# Side-chain swaps in a minibinder for RNA polymerase subunit Rpo5

A tryptophan on a helix, with a proline beside it, was the most distinctive residue of the site on the target, DNA-directed RNA polymerase subunit Rpo5 from Thermoprotei. Nearby strands carried a second tryptophan and a phenylalanine, and several charged side chains completed the surface presented to a 65-residue minibinder. All structures and binding effects described here were computed rather than measured.

Target sequence: MPRKSTTERKRKTKAEEVLEKVLNHELMPKAEVVPKDNVKALLRRLNAAPWQLPWIRSTDPLVRSLGAKPGDIIRIIRKSPTAGEIEVYRFVVPG

Starting binder: NERVDNLIFGAEVIKSGYYDFDYEDYKGMLRKIEEVEEEYKDDPVAAAKLRRERKKMRAFVEANQ

The predicted pose of the binder on its target:
Amino acid sequence: MPRKSTTERKRKTKAEEVLEKVLNHELMPKAEVVPKDNVKALLRRLNAAPWQLPWIRSTDPLVRSLGAKPGDIIRIIRKSPTAGEIEVYRFVVPG
Amino acid sequence: NERVDNLIFGAEVIKSGYYDFDYEDYKGMLRKIEEVEEEYKDDPVAAAKLRRERKKMRAFVEANQ
């Protein structure tokens, strides 16, 4: 039986969803997993190999929240004082 | 040595076939391992790990010429 006793308590009101999004923005940057089929084109655009990207651990809360695994590349949206929003990339490594 | 371990993992990803890396990428990875091996030649634990990976990567490169 895959049922958990706390499942029913995870329902959220609209207000709770909005607050959670605000907290995630403040504590965790917006991010997504780069689709596998897009990775080669991305690396070519960046003129980089995967080992040349900054690393992020698979145990990092951001990686866990995305369901990303070692070997994935994640795109992180960051605020820049001069450019507004910028995309940065990290290679997910074990541990 | 975190940098060495992460480089070795990158080599495993290259060899895995998960992404569409090609022969130039394989050669580039081999060269990078050789560079880092020289950088850490005075660290016996790191050097041993890098020597092992260099041999694996060289064999992979030769098999995929």

In the starting model, binder Leu7 and Ile14 on the first helix, together with Met29 and Lys32 on the second, gathered around that helical tryptophan, target Trp51. The first helix also lay against the target's strands, while the binder loop from Tyr18 to Asp22 reached target Lys36, Val39, Lys40 and Leu43. Each variant was made from, and compared with, the best binder up to that point, called the working design.

## Variant 1: p.Phe9Met and p.Tyr18Gln

With p.Phe9Met and p.Tyr18Gln, the binder was predicted to grip the target far less well. Binder Phe9, on the first helix, had rested against target Pro70, Gly71, Phe91, Val93 and Pro94, while loop residue Tyr18 had touched target Lys36 and made a backbone hydrogen bond to it. The variant could not be placed reliably. Flexible methionine may have been a poor substitute for a flat ring on that nonpolar patch, but the two swaps were not separated. Neither was kept.

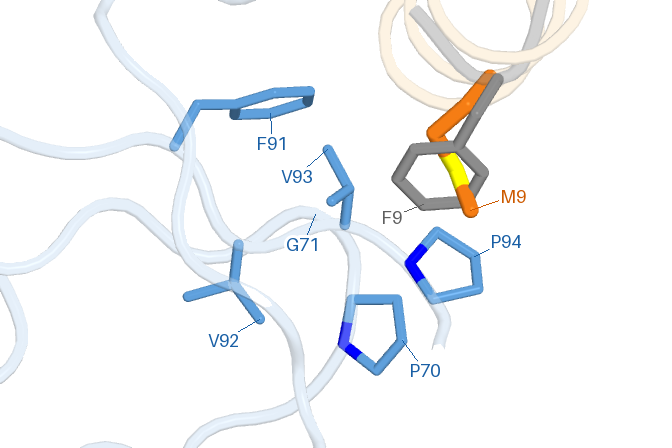
The p.Phe9Met swap, with the old side chain in gray, the new one in orange, and target residues including Pro70, Phe91 and Val93 in blue. Only one of the repeated predictions is pictured each time, with dashes for its possible hydrogen bonds; the text counts only contacts that most of the models share.

## Variant 2: p.Asn6Met and p.Tyr19Asn

Against the working design, the variant with p.Asn6Met and p.Tyr19Asn was modelled as much the weaker binder. On the first helix, Met6 preserved the packing against target Trp55 and Val93 but lost asparagine's hydrogen bond to Arg57. In the loop, Asn19 retained only target Val39, giving up tyrosine's packing with Lys36 and Gly71 and its hydrogen bond to the Gly71 backbone.

Binder Tyr18 exchanged its hydrogen bond to target Lys36 for one to Asp72, and binder Arg3 left target Trp55. The accumulated losses probably outweighed the gain, and the pair was discarded.

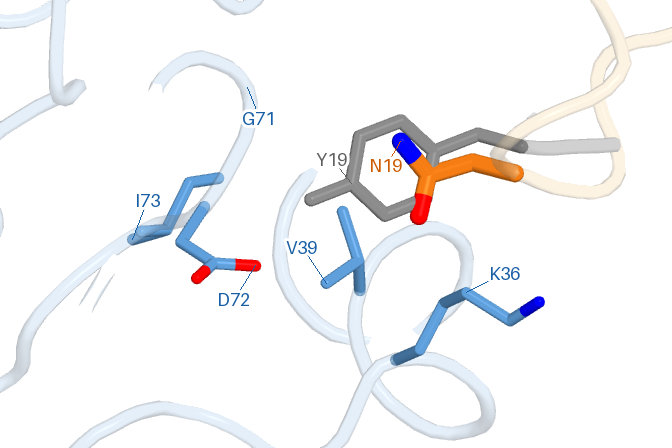
The p.Tyr19Asn swap near target Lys36, Val39 and Gly71.

## Variant 3: p.Phe9Trp and p.Ile14Glu

When p.Phe9Trp and p.Ile14Glu were put into the first helix, predicted affinity fell steeply. No dependable model of the complex emerged. Tryptophan may have been too bulky for the patch that binder Phe9 occupied, and glutamate put a charge where Ile14 had made nonpolar contact with target Trp51. Either could have done the damage, and both were dropped.

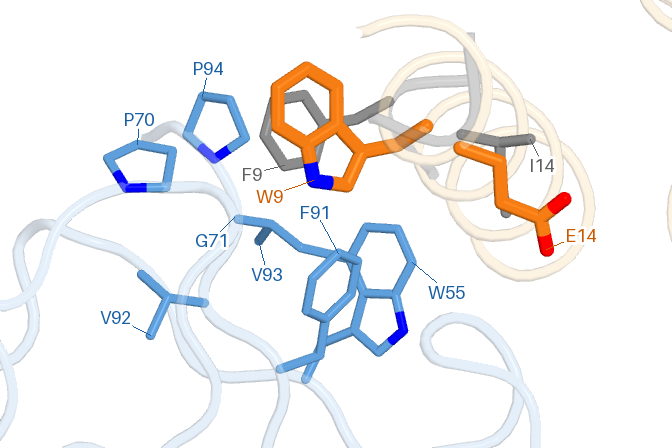
The p.Phe9Trp and p.Ile14Glu swaps, with target residues including Trp55, Pro70 and Phe91.

## Variant 4: p.Glu2Trp and p.Val13Tyr

Had p.Glu2Trp and p.Val13Tyr gone ahead, the working design was expected to remain the better binder by far. Both lay on the first helix, where Glu2 had formed a salt bridge with target Arg57 and Val13 had touched target Phe91. The variant's position was uncertain, so crowding by the larger rings was only a possible explanation. The starting sequence stayed.

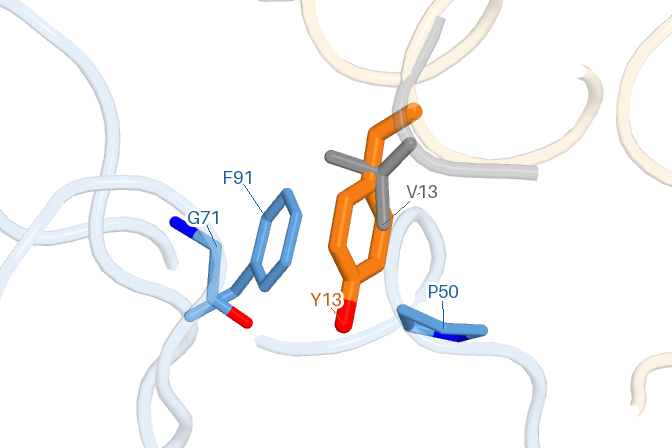
The p.Val13Tyr swap beside target Pro50, Gly71 and Phe91.

## Variant 5: p.Arg3Leu and p.Leu7Lys

The swaps were p.Arg3Leu and p.Leu7Lys, and computed affinity worsened greatly. Each altered a first-helix contact with a target tryptophan: Arg3 had lain against Trp55, and Leu7 against Trp51. Leucine lacks arginine's reach, and lysine is costly to shield from water. With no trustworthy arrangement of the two chains, neither explanation could be checked, and the pair was set aside.

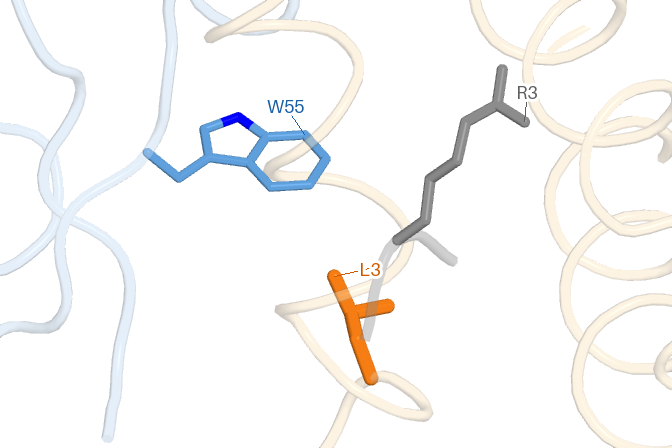
The p.Arg3Leu swap beside target Trp55, with the variant superimposed on the earlier design's pose.

## Variant 6: p.Glu2Asp and p.Val13Met

With p.Glu2Asp and p.Val13Met, the binder was predicted to hold the target about as well as before. The shorter Asp2 still formed the salt bridge with target Arg57, while Met13 lay against target Gly71 instead of Phe91. Preserving the charge at one position and the nonpolar character at the other apparently sufficed, but the working design was not replaced.

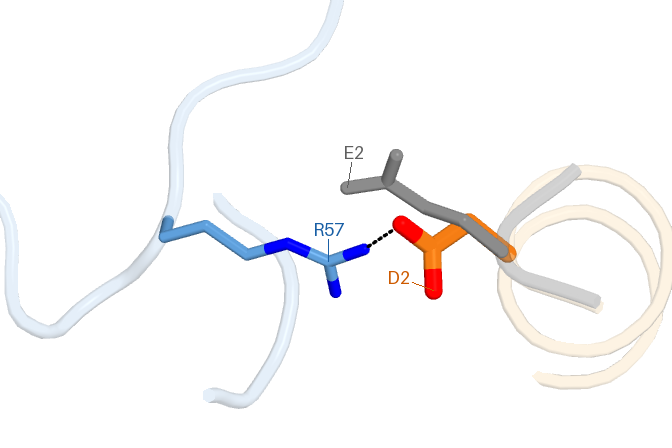
The p.Glu2Asp swap next to target Arg57.

## Variant 7: p.Tyr18Lys

Compared with the working design, the p.Tyr18Lys variant was predicted to be the stronger binder. This loop position gave up its packing and backbone hydrogen bond with target Lys36 and formed a salt bridge with Asp72, on a target strand. A long, positively charged side chain probably suited that acidic neighbor better than the ring had suited Lys36. The swap came alone, so the gain belonged to it, and Lys18 entered the working design.

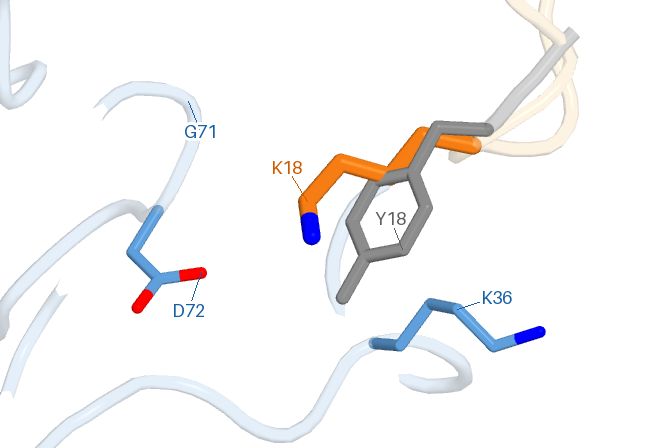
The p.Tyr18Lys swap among target Lys36, Gly71 and Asp72.

## Variant 8: p.Phe9Val and p.Phe21Asn

When p.Phe9Val and p.Phe21Asn were introduced, modelled affinity dropped sharply. They removed the binder's helical ring from the patch around target Phe91 and its loop ring from target Leu43 and Pro50. The resulting complex was too uncertain to interpret, although valine plausibly covered too little of the surface that Phe9 had spanned. Neither swap was retained.

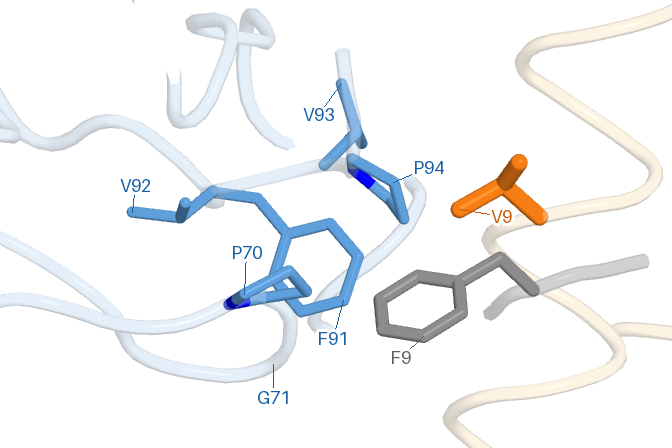
The p.Phe9Val swap facing target Pro70, Gly71 and Phe91 through Pro94.

## Variant 9: p.Glu2His and p.Phe21His

Once p.Glu2His and p.Phe21His were made, the working design was predicted to be outperformed. Binder His2 only grazed target Arg57, where glutamate had formed a salt bridge, and His21 kept target Pro50 but lost Leu43. The hydrogen bond from binder Asn6 to target Arg57 also disappeared, as did the salt bridge from binder Asp22 to target Lys40. These losses did not explain the improvement. Both histidines were carried forward with Lys18.

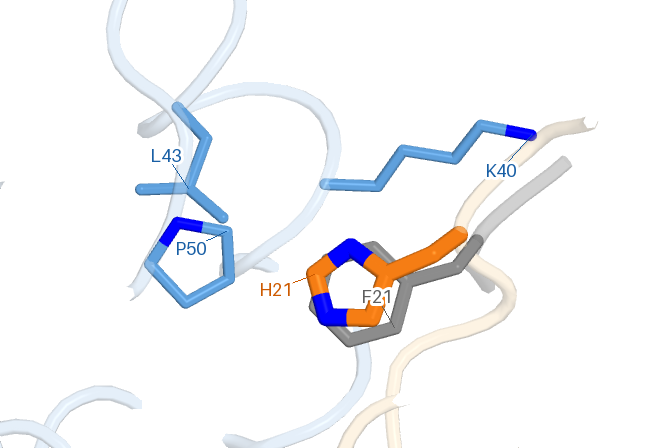
The p.Phe21His swap near target Lys40, Leu43 and Pro50.

## Variant 10: p.Arg3Met and p.Phe9Val

The swaps were p.Arg3Met and p.Phe9Val, and predicted affinity deteriorated severely. Binder Arg3 had contacted target Trp55, and Phe9 the patch around target Phe91, but no reliable placement showed what their replacements did. Valine at position 9 had now fared badly with two different partners, which cast suspicion on it without isolating it. The pair was dropped.

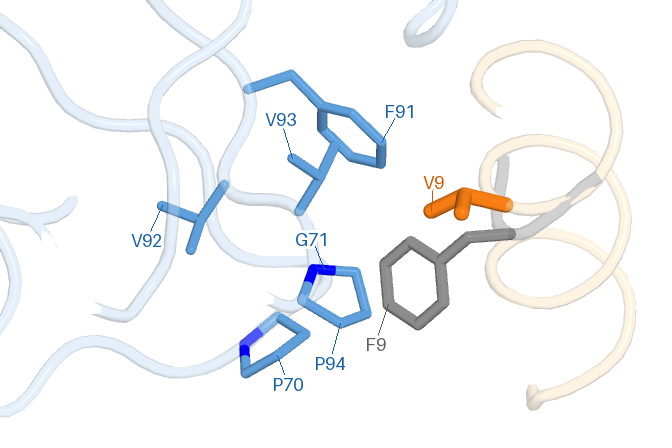
The p.Phe9Val swap, with target residues including Pro70, Phe91 and Val93.

## Variant 11: p.His21Phe

With p.His21Phe, the binder was expected to grip the target less well. Restoring the loop phenylalanine recovered packing against target Leu43 alongside Pro50, and the salt bridge between binder Asp22 and target Lys40 returned. The contacts again failed to account for the outcome, but this single reversal showed that the predictions preferred histidine to phenylalanine in this setting. His21 stayed.

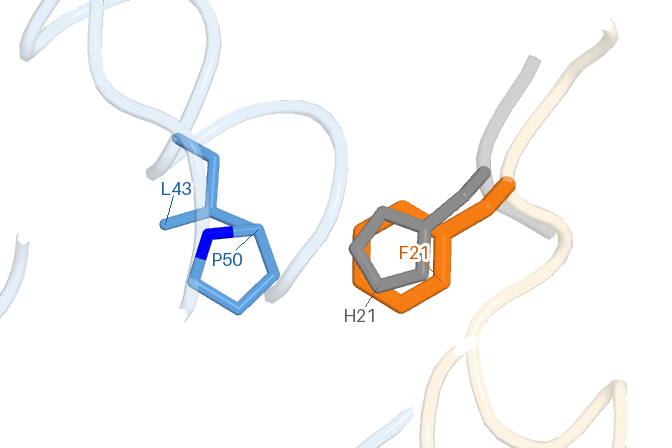
The p.His21Phe swap beside target Leu43 and Pro50.

## Variant 12: p.Gly28Ser

Relative to the working design, the p.Gly28Ser variant was computed to be a far weaker binder. On the second helix, serine scarcely reached target Trp51, just as glycine had, yet binder Ile14 lost the contact it had been making with target Pro50. Even a small side chain here may have changed how the helices settled on the target. Glycine was retained.

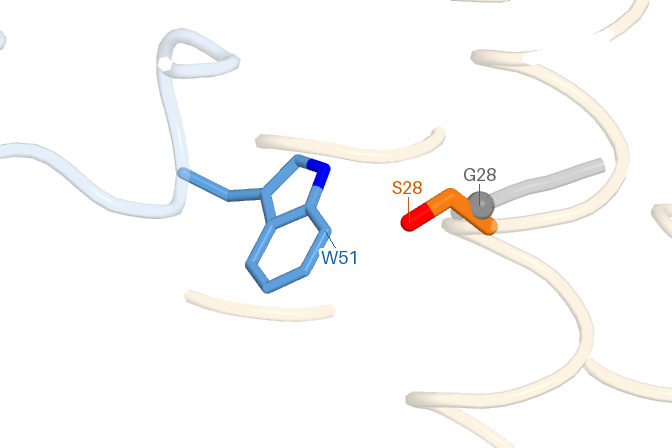
The p.Gly28Ser swap near target Trp51.

## Variant 13: p.Gly28Val

When p.Gly28Val was put into the binder, predicted affinity fell a long way. Valine did pack against target Trp51, but binder Ile14 again lost target Pro50, and binder Tyr19 lost its packing with target Gly71. As with serine, added bulk seemed to disturb the fit elsewhere, and the new local contact did not compensate. The swap was rejected.

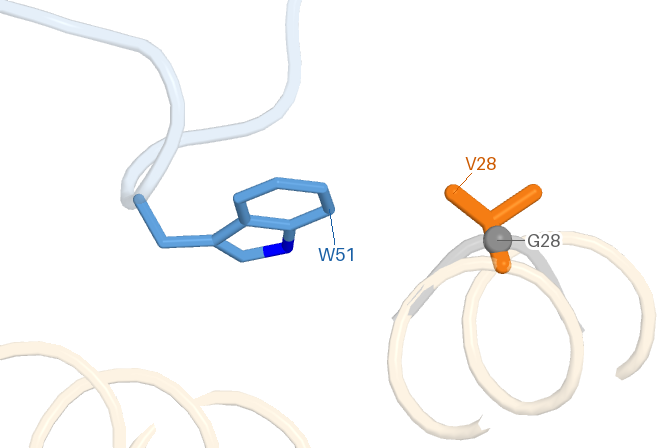
The p.Gly28Val swap near target Trp51.

## Variant 14: p.Phe9Ile and p.Lys32Asn

Had p.Phe9Ile and p.Lys32Asn been adopted, predicted binding would have fallen far short of the working design's. The modelling yielded no credible complex. Isoleucine is nonpolar but lacks the flat face that binder Phe9 offered the target, and asparagine may have been too short to replace Lys32, on the second helix, against target Trp51. Their shares of the loss were unknown, and neither was kept.

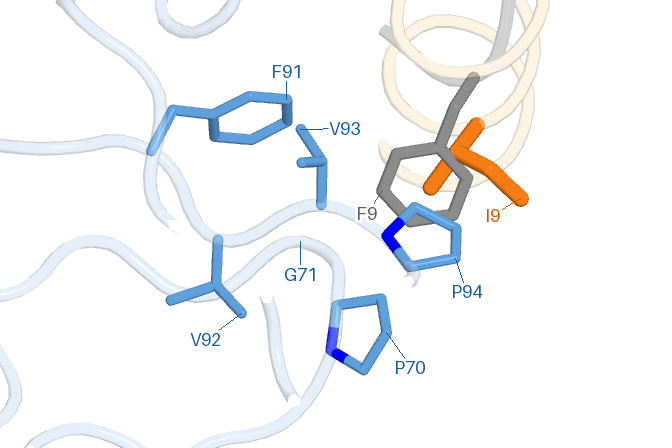
The p.Phe9Ile swap facing target Pro70, Gly71 and Phe91 through Pro94.

## Variant 15: p.Gly10Ile and p.Asp20Gln

The swaps were p.Gly10Ile and p.Asp20Gln, and computed affinity was roughly maintained. On the first helix, Gly10 had hardly reached target Phe91, whereas isoleucine packed against Pro50, Trp51, Trp55 and Phe91. In the loop, Gln20 only brushed target Asp37 and Lys40, losing the backbone hydrogen bond that Asp20 had made to Lys40. A gain and a loss may have cancelled, and the working design stood.

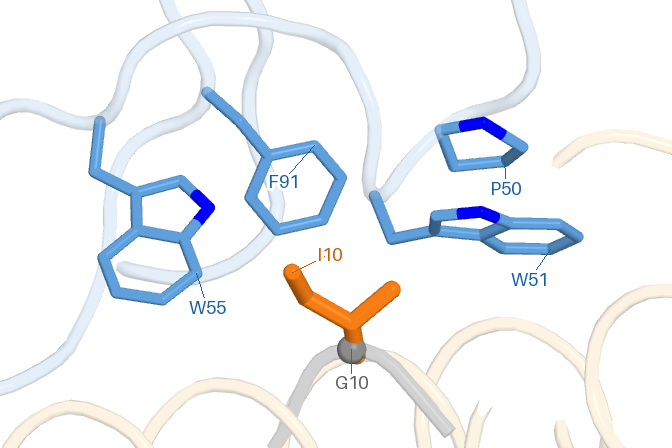
The p.Gly10Ile swap among target Pro50, Trp51, Trp55 and Phe91.

## Variant 16: p.Gly10Ile and p.His21Leu

With p.Gly10Ile and p.His21Leu, the binder was predicted to grip the target better. Ile10 again met target Pro50, Trp51, Trp55 and Phe91, this time with binder Asp20 in place. Leu21 made only glancing contact with target Lys40, Leu43 and Pro50, where histidine had rested on Pro50. Binder Asp22 gained a salt bridge with target Arg44, while binder Tyr19 lost its packing with target Gly71.

Filling the nonpolar space left by glycine was a plausible source of the gain, although neither swap was tested alone. Both joined the working design.

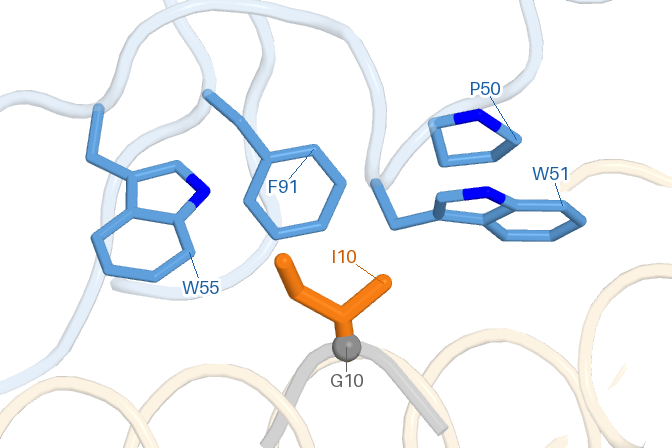
The p.Gly10Ile swap, with target Pro50, Trp51, Trp55 and Phe91.

## Variant 17: p.Ile10Leu and p.Lys32His

Against the working design, the variant with p.Ile10Leu and p.Lys32His was modelled as about an equally good binder. Leu10 kept target Pro50, Trp51 and Phe91 but not Trp55, and His32 lay against Trp51 as lysine had. Binder Tyr19 gained target Ile73, while binder Ile14 lost target Trp51. The nonpolar space appeared to accept either branched side chain, and Ile10 and Lys32 remained.

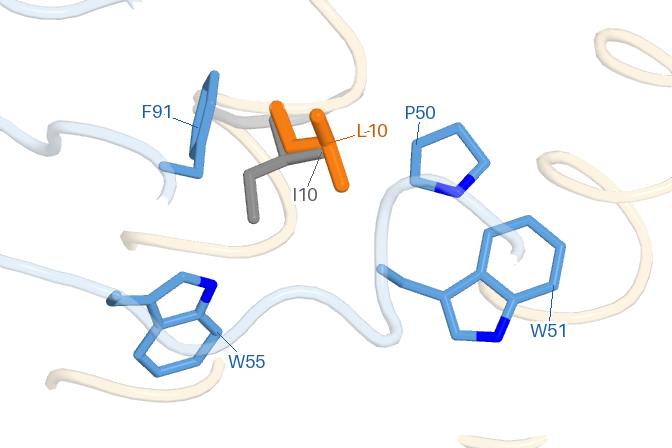
The p.Ile10Leu swap among target Pro50, Trp51, Trp55 and Phe91.

## Variant 18: p.Asp20Gly and p.Asp25Thr

When p.Asp20Gly and p.Asp25Thr were introduced, predicted affinity held about level. Binder Gly20 preserved the hydrogen bond to target Lys40, which ran through the backbone. On the second helix, Thr25 traded aspartate's salt bridge with target Arg44 for packing against Trp51. Binder Asp22 also lost its bridge to Arg44, while binder Lys18 gained contact with target Lys36. New packing may have offset the lost charge pairs, and the working design was unchanged.

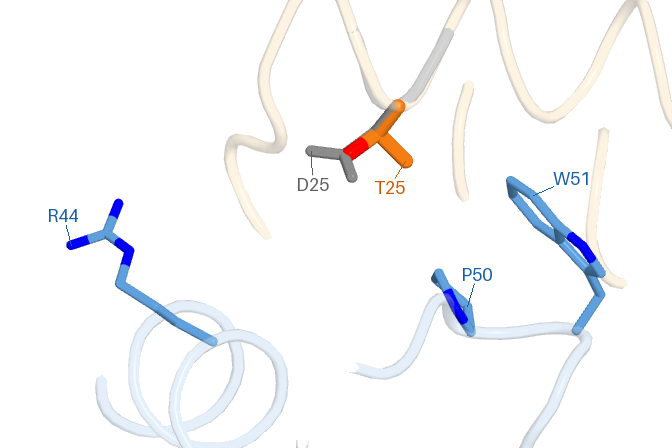
The p.Asp25Thr swap near target Arg44, Pro50 and Trp51.

## Variant 19: p.Phe9Trp and p.Gly28Leu

Had p.Phe9Trp and p.Gly28Leu gone ahead, the working design was expected to be much the better binder. One swap enlarged the ring facing the patch around target Phe91, and the other added bulk near target Trp51. The variant could not be positioned with confidence. Crowding at either place would have been consistent with earlier variants, and both swaps were discarded.

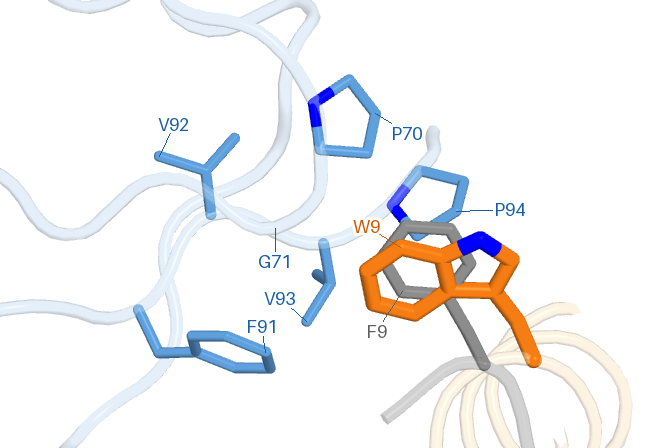
The p.Phe9Trp swap facing target Pro70, Gly71 and Phe91 through Pro94.

## The design with p.Glu2His, p.Gly10Ile, p.Tyr18Lys and p.Phe21Leu

Variant 16 was the best design overall. It was predicted to bind far better than the starting sequence, and its interface was modelled with confidence. In that model, binder His2 made a hydrogen bond to target Arg57, and binder Asp22 formed salt bridges with target Lys40 and Arg44.

Final binder: NHRVDNLIFIAEVIKSGKYDLDYEDYKGMLRKIEEVEEEYKDDPVAAAKLRRERKKMRAFVEANQ

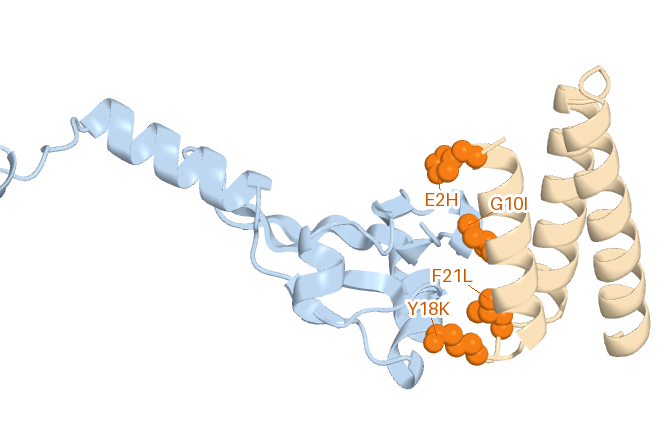
The whole final complex, with the target in pale blue, the binder in pale orange, and side chains that differ from the start as orange spheres.

## What the predictions favored against Rpo5

The predictions favored a nonpolar face on the binder's first helix. Phe9 covered the target patch of Pro70, Gly71, Phe91, Val93 and Pro94, and isoleucine or leucine at binder position 10 reached between target Trp51 and Phe91. Binder Leu7, Ile14, Met29 and Lys32 surrounded Trp51, while binder Arg3, Asn6 and Val13 lay against the target's strands.

In the loop, they favored lysine at binder position 18, opposite target Asp72. The best model also retained hydrogen bonds from binder Tyr19 to target Gly71 and from the backbone at binder position 20 to target Lys40. Histidine was preferred to phenylalanine at binder position 21, and leucine served there alongside Ile10. Salt bridges to target Arg44 and Arg57 appeared dispensable.

The clearest thing to avoid was a side chain at binder position 28, where serine and valine each sharply reduced predicted affinity on their own. Every variant that replaced Phe9 also fared far worse, though always with a second swap present. Paired swaps likewise argued, less firmly, against charges at binder positions 7 and 14, very large rings at 2 and 13, and replacing Asn6 and Tyr19 together.